Mutating a nanobody against a winged helix protein

The target was a winged helix DNA-binding protein from Erythrobacteraceae: MNASMVPDLPADREALLATARAIYRNRRLRDDLFGADGTFGEPAWDLLLDLYRASHDRKQVSVTAACAASAVPVTTALRWLGQLERQGLVVRLADPTDRRRMLVSLTPRAIELMETYLAQVVGMREL

The starting nanobody, numbered sequentially along its chain, was: QVQLQESGGGLVQAGGSLRLSCAASGNIGSILASGWYRQAPGKERELVAGILWNGVTVYADSVKGRFTISRDNAKNTVYLQMNSLKPEDTAVYYCAVTVYSRGDGYGLHQYWGQGTQVTVSS

The two are predicted to dock like this:
Amino acid sequence: MNASMVPDLPADREALLATARAIYRNRRLRDDLFGADGTFGEPAWDLLLDLYRASHDRKQVSVTAACAASAVPVTTALRWLGQLERQGLVVRLADPTDRRRMLVSLTPRAIELMETYLAQVVGMREL
Amino acid sequence: QVQLQESGGGLVQAGGSLRLSCAASGNIGSILASGWYRQAPGKERELVAGILWNGVTVYADSVKGRFTISRDNAKNTVYLQMNSLKPEDTAVYYCAVTVYSRGDGYGLHQYWGQGTQVTVSS
Repeated sequence: MNASMVPDLPADREALLATARAIYRNRRLRDDLFGADGTFGEPAWDLLLDLYRASHDRKQVSVTAACAASAVPVTTALRWLGQLERQGLVVRLADPTDRRRMLVSLTPRAIELMETYLAQVVGMREL
Repeated sequence: QVQLQESGGGLVQAGGSLRLSCAASGNIGSILASGWYRQAPGKERELVAGILWNGVTVYADSVKGRFTISRDNAKNTVYLQMNSLKPEDTAVYYCAVTVYSRGDGYGLHQYWGQGTQVTVSS
């Protein structure tokens, strides 16, 4: 039997547990960095991740495209964008006569916080 | 608090040019967004051009290729260069800036200028 698709159970169990602990710690770090006021949920996190990717690629992000990336209804995504804007994590340029022209971007503070989080995640993977 | 001083408006013949300036002063933190809006009589205020802190710009379709937004970060000033002006460009033009402030409340705050009239004659 070669080094097959069925790993040794005790060693694999320890690796799975270590991974679960790392995921748990990363979630606590995320809460600490982005505010634990009880309003931060997975749609807001998905928005932050997508906007971070877009800022790295230096792409314009319309509000419509940002809402689609969150995998929730557009009205729910707009509510989360509003919350992120109130927290100083996103900034919007709005055109009341053409909603498709509305742009959204991470603020420099949000990029700093995202990169602090991501660096910790990368460092943990290099154990 | 942030104060905005707009300048550069006036009367110009069609085909002419104007350059609007908006100088921000006061307790300025980080300016995250700047924009020029306009409002003609009987119409809603519309975004003409905007620039984000990371340099990304947006323009109304009606002004693309004729107007250019730019910023001088050292002077906290945003400009709108308006070329090939048309009578349809006649409006009151408003500068707006969005800043992050912890002074009077957390989050982003938007400030508006008083507006400057641009009139383009035939």

Nothing was measured in the laboratory; every structure and every effect on binding was predicted by a model.

The L52Y mutant's engagement with the target was predicted to fade sharply. Leu52, in the binder's CDR2, had rested against Leu93 on a target strand, but with tyrosine there the complex could not be modelled reliably. Perhaps this greasy site could not accommodate a polar hydroxyl at the tip of a ring. The starting design was kept.

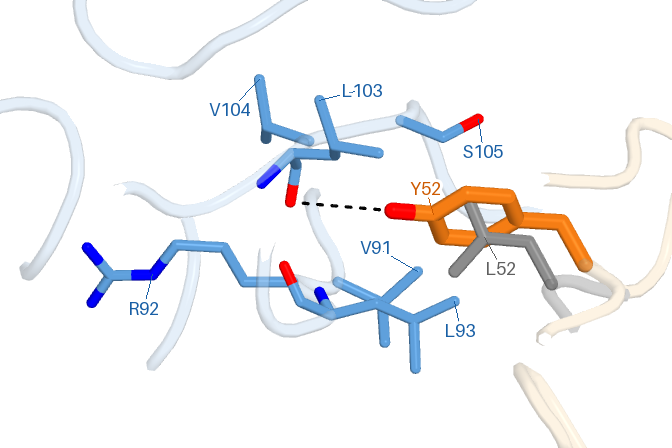
L52Y beside target Val91, Leu93, Leu103 and Ser105, with the old side chain gray, the new one orange and target residues blue. Each close-up shows one of several predicted models, with close polar atoms joined by dashes; the discussion ignores those that don't recur across predictions.

For the G50Y/I51S/Y59F mutant, the computed affinity declined steeply, and it was dropped. In CDR2, Gly50 and Ile51 had only grazed target Leu93, while the backbone of Tyr59 had hydrogen-bonded to target Arg101. No dependable binding mode emerged, and the three mutations could not be judged separately.

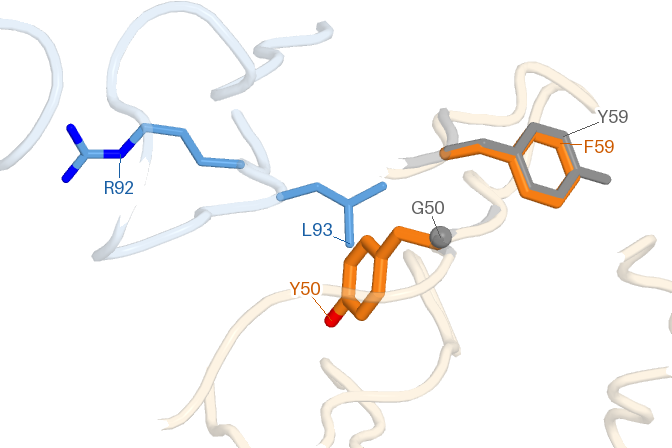
G50Y and Y59F, overlaid on the earlier pose, near target Arg92 and Leu93.

The G107A mutant was predicted to bind more strongly than the starting design. Gly107 in CDR3 had brushed target Arg86, and alanine made no lasting contact. Elsewhere, binder Tyr100 gained hydrogen bonds to target Thr107 and the backbone of Gly88, and binder Tyr106 settled against target Arg109, although binder Leu47 lost a backbone hydrogen bond to target Asp95. Alanine restricts a backbone more than glycine, so it may have steadied the loop. This became the best design so far.

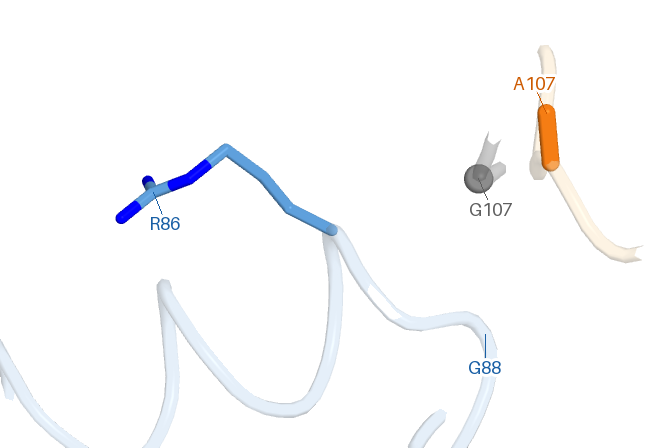
G107A near target Arg86 and Gly88.

Adding L52N/T57D/L108S was expected to make binding much weaker. Binder Leu52 had lain against target Leu93, Thr57 in CDR2 had skimmed target Gln60 and Leu103, and Leu108 in CDR3 had covered target Gly88 and Val91. The mutant could not be placed with confidence and was discarded. Trading two leucines for small polar residues plausibly removed hydrophobic contact, though the aspartate may also have mattered.

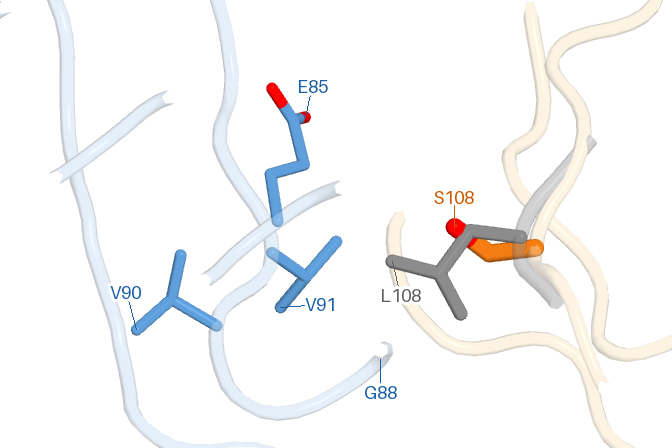
L108S, overlaid on the earlier pose, near target Glu85, Gly88, Val90 and Val91.

For V58A, the prediction was essentially no change in binding. Alanine at this CDR2 position still reached target Leu103, as valine had, although binder Trp53 no longer leaned on target Leu106. Valine's extra methyl groups apparently contributed little. The mutation was not adopted here.

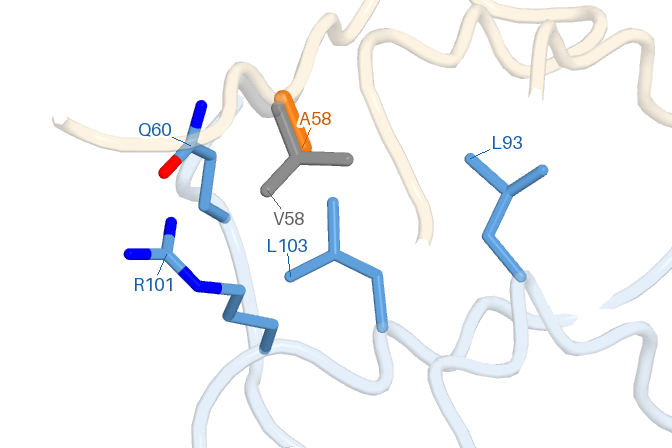
V58A among target Gln60, Leu93, Arg101 and Leu103.

When G50L/V56L/T57L was introduced into the best design so far, predicted binding fell heavily. Binder Val56 had sat against target Gln60, while binder Gly50 and Thr57 had touched the target only lightly. Three larger side chains may have crowded CDR2, but no trustworthy complex was available to show it. None was kept.

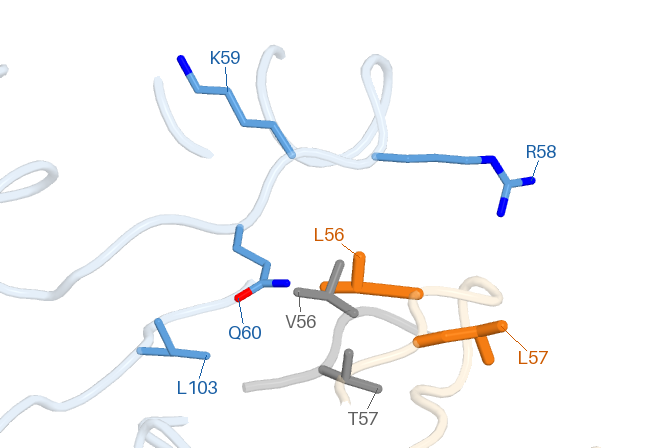
V56L and T57L near target Arg58, Lys59, Gln60 and Leu103.

The G50I/V58I/Y100M mutant's hold on the target likely weakened greatly, and it was set aside. Its position on the target was uncertain. Methionine lacks the hydroxyl that lets a tyrosine such as binder Tyr100 hydrogen-bond to target Gly88 and Thr107. The isoleucines also added bulk near target Leu93 and Leu103, so several causes were possible.

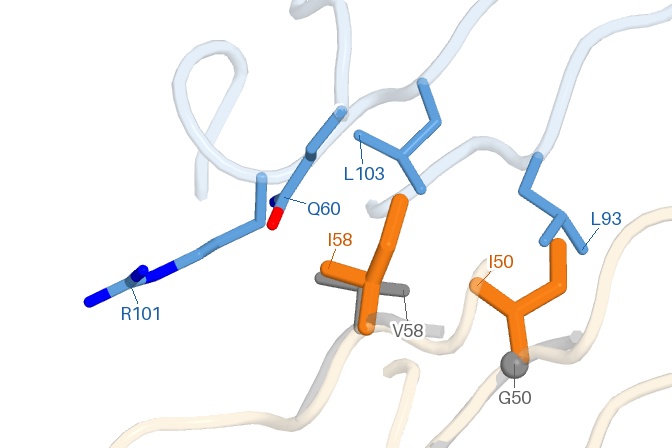
V58I and G50I, overlaid on the earlier pose, near target Gln60, Leu93, Arg101 and Leu103.

For L52I/Y100Q/L108R, the modelled affinity declined. Binder Ile52 kept target Leu93 and also reached Leu103 and Ser105. Binder Gln100 retained the hydrogen bond to target Gly88 but lost Thr107. Binder Arg108 left target Gly88 and Val91 for a salt bridge with Glu85, and binder Thr98 also lost target Val91. The new contacts may not have repaid the uncovering of Val91 and Thr107, though no mutation was isolated. The mutant was dropped.

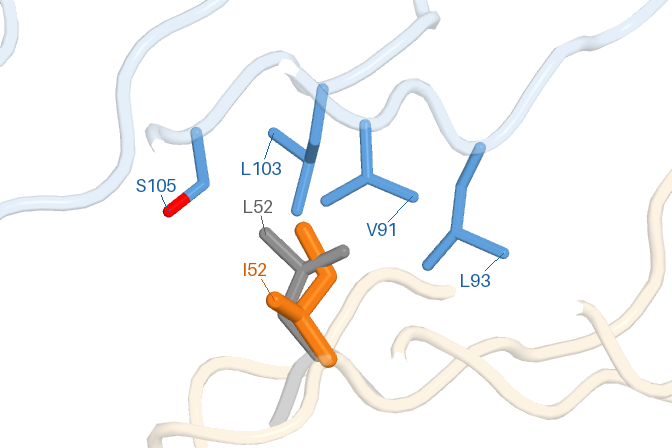
L52I among target Val91, Leu93, Leu103 and Ser105.

The S34V mutant was predicted to bind about as strongly as the best design so far. Serine and valine at this CDR1 position both made only glancing contact with target Leu93, so the added hydrophobic surface probably had little to bury against. Binder Tyr100 lost its hydrogen bond to target Gly88 without evident cost. Ser34 stayed.

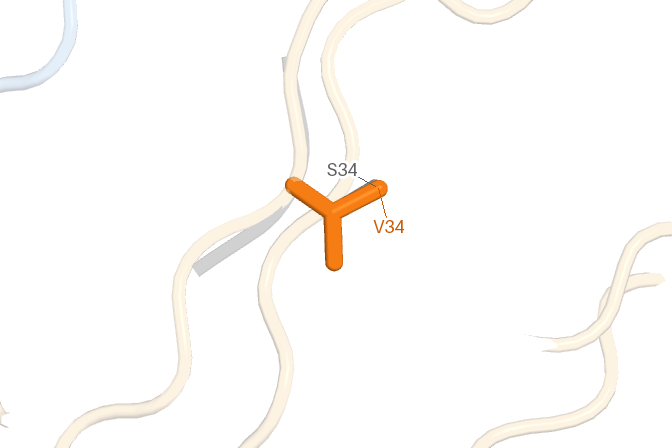
S34V, with no target residue close enough to be drawn.

Adding G35Y was expected to weaken binding. Gly35 in CDR1 had made no stable contact, whereas tyrosine hydrogen-bonded to the backbone of target Arg92 and pressed against Leu93. Binder Val58 also gained contact with target Leu93, but binder Ala33 lost it. The contacts did not explain the decline, though a large ring replacing glycine may have strained its surroundings. Gly35 stayed.

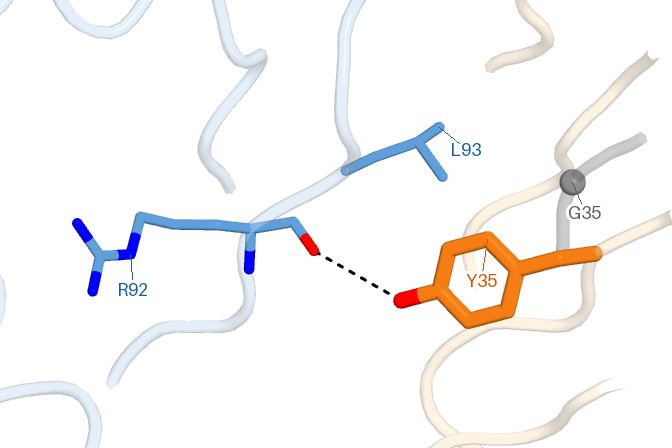
G35Y beside target Arg92 and Leu93.

For G50D/W53R/Y59R, the forecast was far worse binding. Trp53 in CDR2 had hydrogen-bonded to the backbone of target Leu106 and spread across Leu106, Thr107, Pro108 and Ile111, a largely nonpolar patch that would seem to suit arginine poorly. Charges also replaced binder Gly50 and Tyr59, which had lain at the fringes of target Leu93 and Arg101, respectively. No credible complex resulted, and the mutant was discarded. Every mutant that had replaced Gly50 had fared this way, but always alongside other mutations.

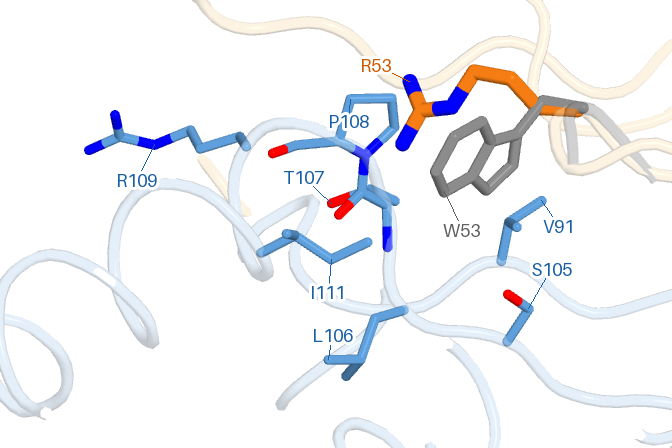
W53R, overlaid on the earlier pose, near target Leu106, Thr107, Pro108 and Ile111.

When L52K/V56E/L108K was introduced, computed binding declined drastically. Binder Leu52, Val56 and Leu108 had met target Leu93, Gln60 and Gly88, respectively, and all three became charged. Burying charge without a partner is costly, which might explain why no clear binding mode was found. These mutations were not kept.

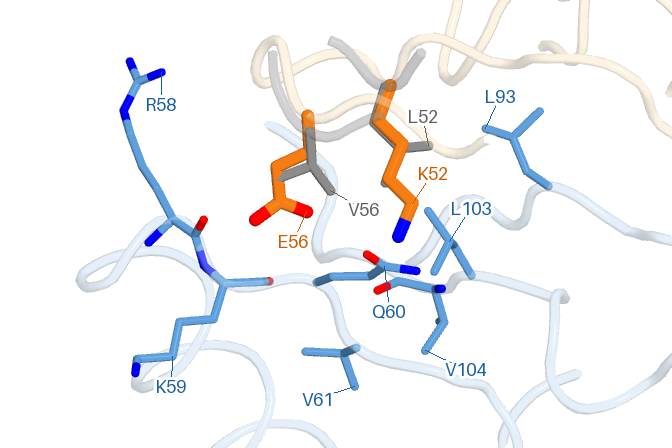
L52K and V56E, overlaid on the earlier pose, near target Arg58, Gln60, Leu93 and Leu103.

The L52M mutant's engagement with the target likely remained steady. Where leucine had met target Leu93, methionine stretched across Val91, Arg92, Leu93, Leu103, Val104 and Ser105. However, binder Trp53 slipped off target Leu106, and binder Tyr100 lost its bond to target Gly88. Those losses, or the cost of ordering a flexible side chain, may have cancelled the gain. Leu52 stayed.

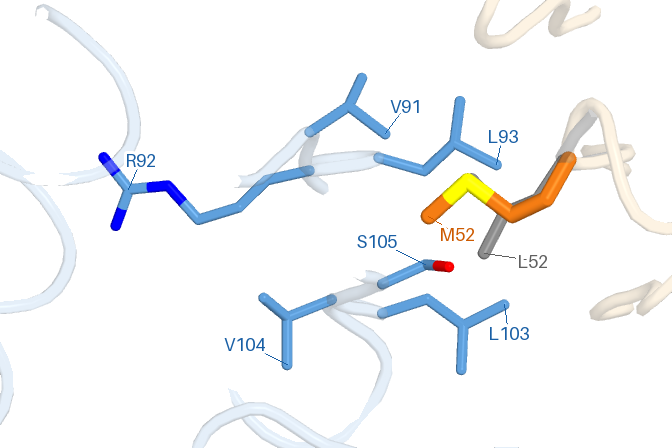
L52M against target Val91, Arg92, Leu93, Leu103, Val104 and Ser105.

For the L52F mutant, the predicted affinity improved. Phenylalanine covered the same stretches of target strand as methionine, Val91 to Leu93 and Leu103 to Ser105, and binder Val56 gained contact with target Arg58. A rigid ring probably filled this site at less cost than a flexible chain. The contrast with L52Y, only a hydroxyl apart, suggested that the site had no room or partner for that group. This became the best design so far, carrying G107A with it.

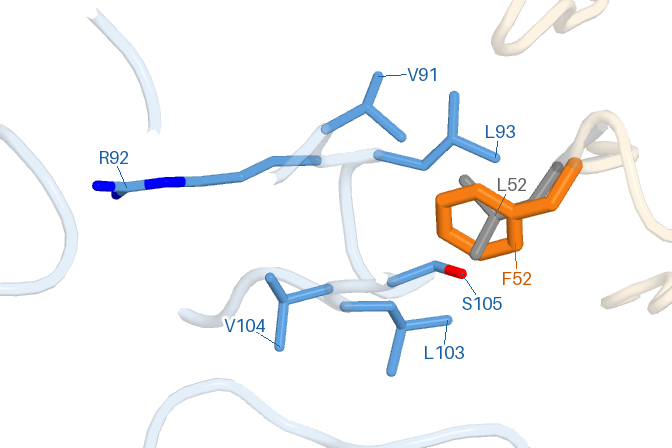
L52F against target Val91, Arg92, Leu93, Leu103, Val104 and Ser105.

The V58A/D104R/L108I mutant was predicted to bind more strongly than the best design so far. Binder Val58 had by now touched target Gln60, Pro96 and Leu103; alanine kept only Pro96, which binder Ala60 also reached. In CDR3, neither Asp104 nor Arg104 made a persistent contact, and Ile108 lay against target Gly88 as leucine had. These small shifts did not clearly account for the gain, and V58A alone had been neutral in an earlier background. All three mutations were carried forward.

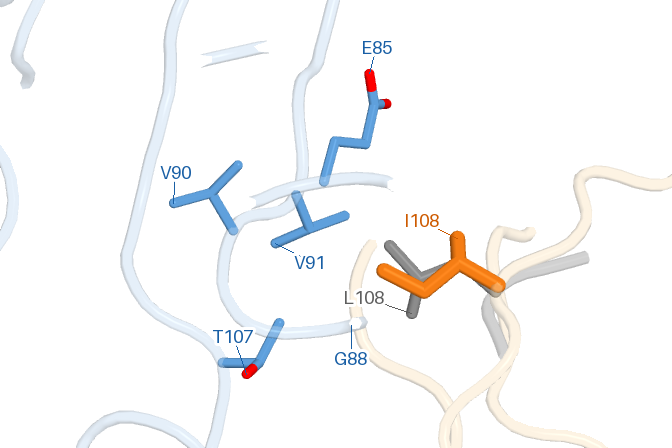
L108I near target Glu85, Gly88, Val90, Val91 and Thr107.

Adding Y106R was expected to make binding weaker. Tyr106 in CDR3 had lain against target Arg109, a favorable pairing of aromatic ring and cation. Arginine kept the contact but put two positive charges together, and repulsion was the likely cause. Tyr106 stayed.

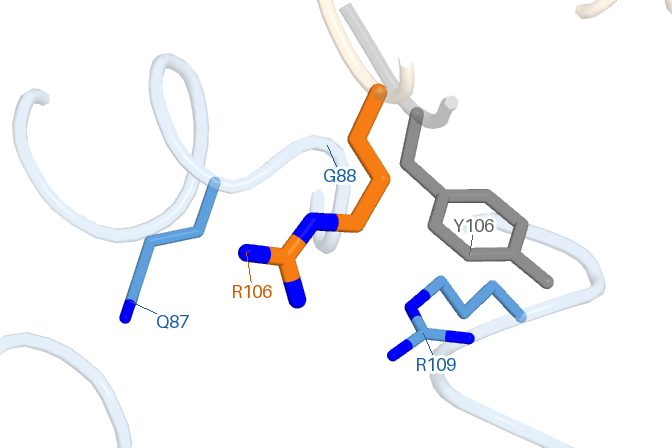
Y106R near target Gln87, Gly88 and Arg109.

For N54F, the prediction was worse binding. This CDR2 position kept its backbone hydrogen bond to target Arg58, and the ring added contact with target Ser105, but binder Phe52 lost touch with target Arg92. The second ring may have nudged the first from its seat. Asn54 stayed.

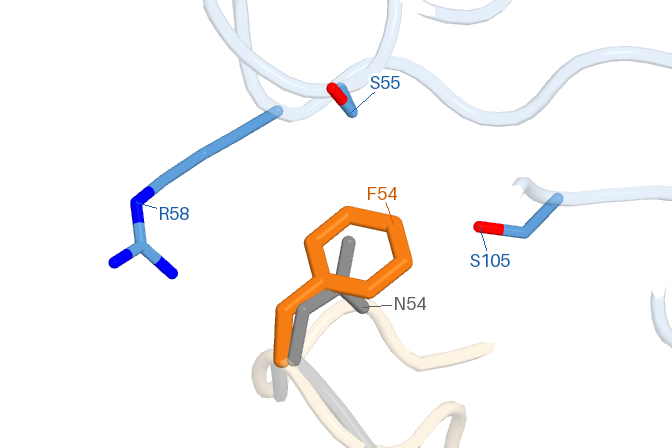
N54F near target Ser55, Arg58 and Ser105.

The best design overall carried L52F/V58A/D104R/G107A/L108I. It was predicted to bind far better than the starting nanobody, with a confidently modelled interface.

Its sequence was: QVQLQESGGGLVQAGGSLRLSCAASGNIGSILASGWYRQAPGKERELVAGIFWNGVTAYADSVKGRFTISRDNAKNTVYLQMNSLKPEDTAVYYCAVTVYSRGRGYAIHQYWGQGTQVTVSS

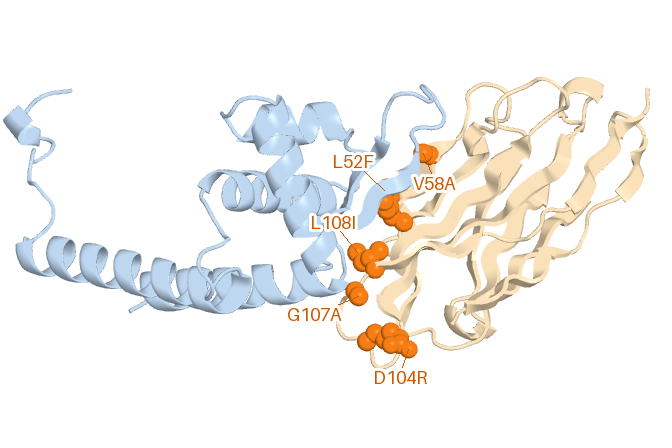
The final complex, with the target pale blue, the binder pale orange and the side chains that differ from the start as orange spheres.

The predictions favored a binder that covered the target's strand surface around Val91, Leu93 and Leu103 with nonpolar side chains, above all phenylalanine at position 52. Beside it, binder Trp53 covered target Thr107, Pro108 and Ile111 and hydrogen-bonded to Leu106, while binder Leu32, Ala33 and Thr98 added contact with target Val91 or Leu93. In CDR3, the favored arrangement had Tyr100 hydrogen-bonding to target Gly88 and Thr107, an aromatic Tyr106 against target Arg109, alanine at 107 and an aliphatic residue at 108. Around the edges, the backbones of binder Asn54 and Thr57 bonded to target Arg58 and Gln60, binder Leu47, Ala58 and Ala60 met target Pro96, and binder Glu44 formed a salt bridge with target Arg99.

The predictions disfavored tyrosine at binder position 52, large rings at 35 and 54, and a positive charge at 106 facing target Arg109. Replacing binder Gly50, or putting polar or charged residues at 52, 53 or 108, also looked unfavorable, though that evidence came from combined mutations. Additional contacts alone did not guarantee better predicted binding; a side chain apparently had to suit its site without unsettling its neighbors.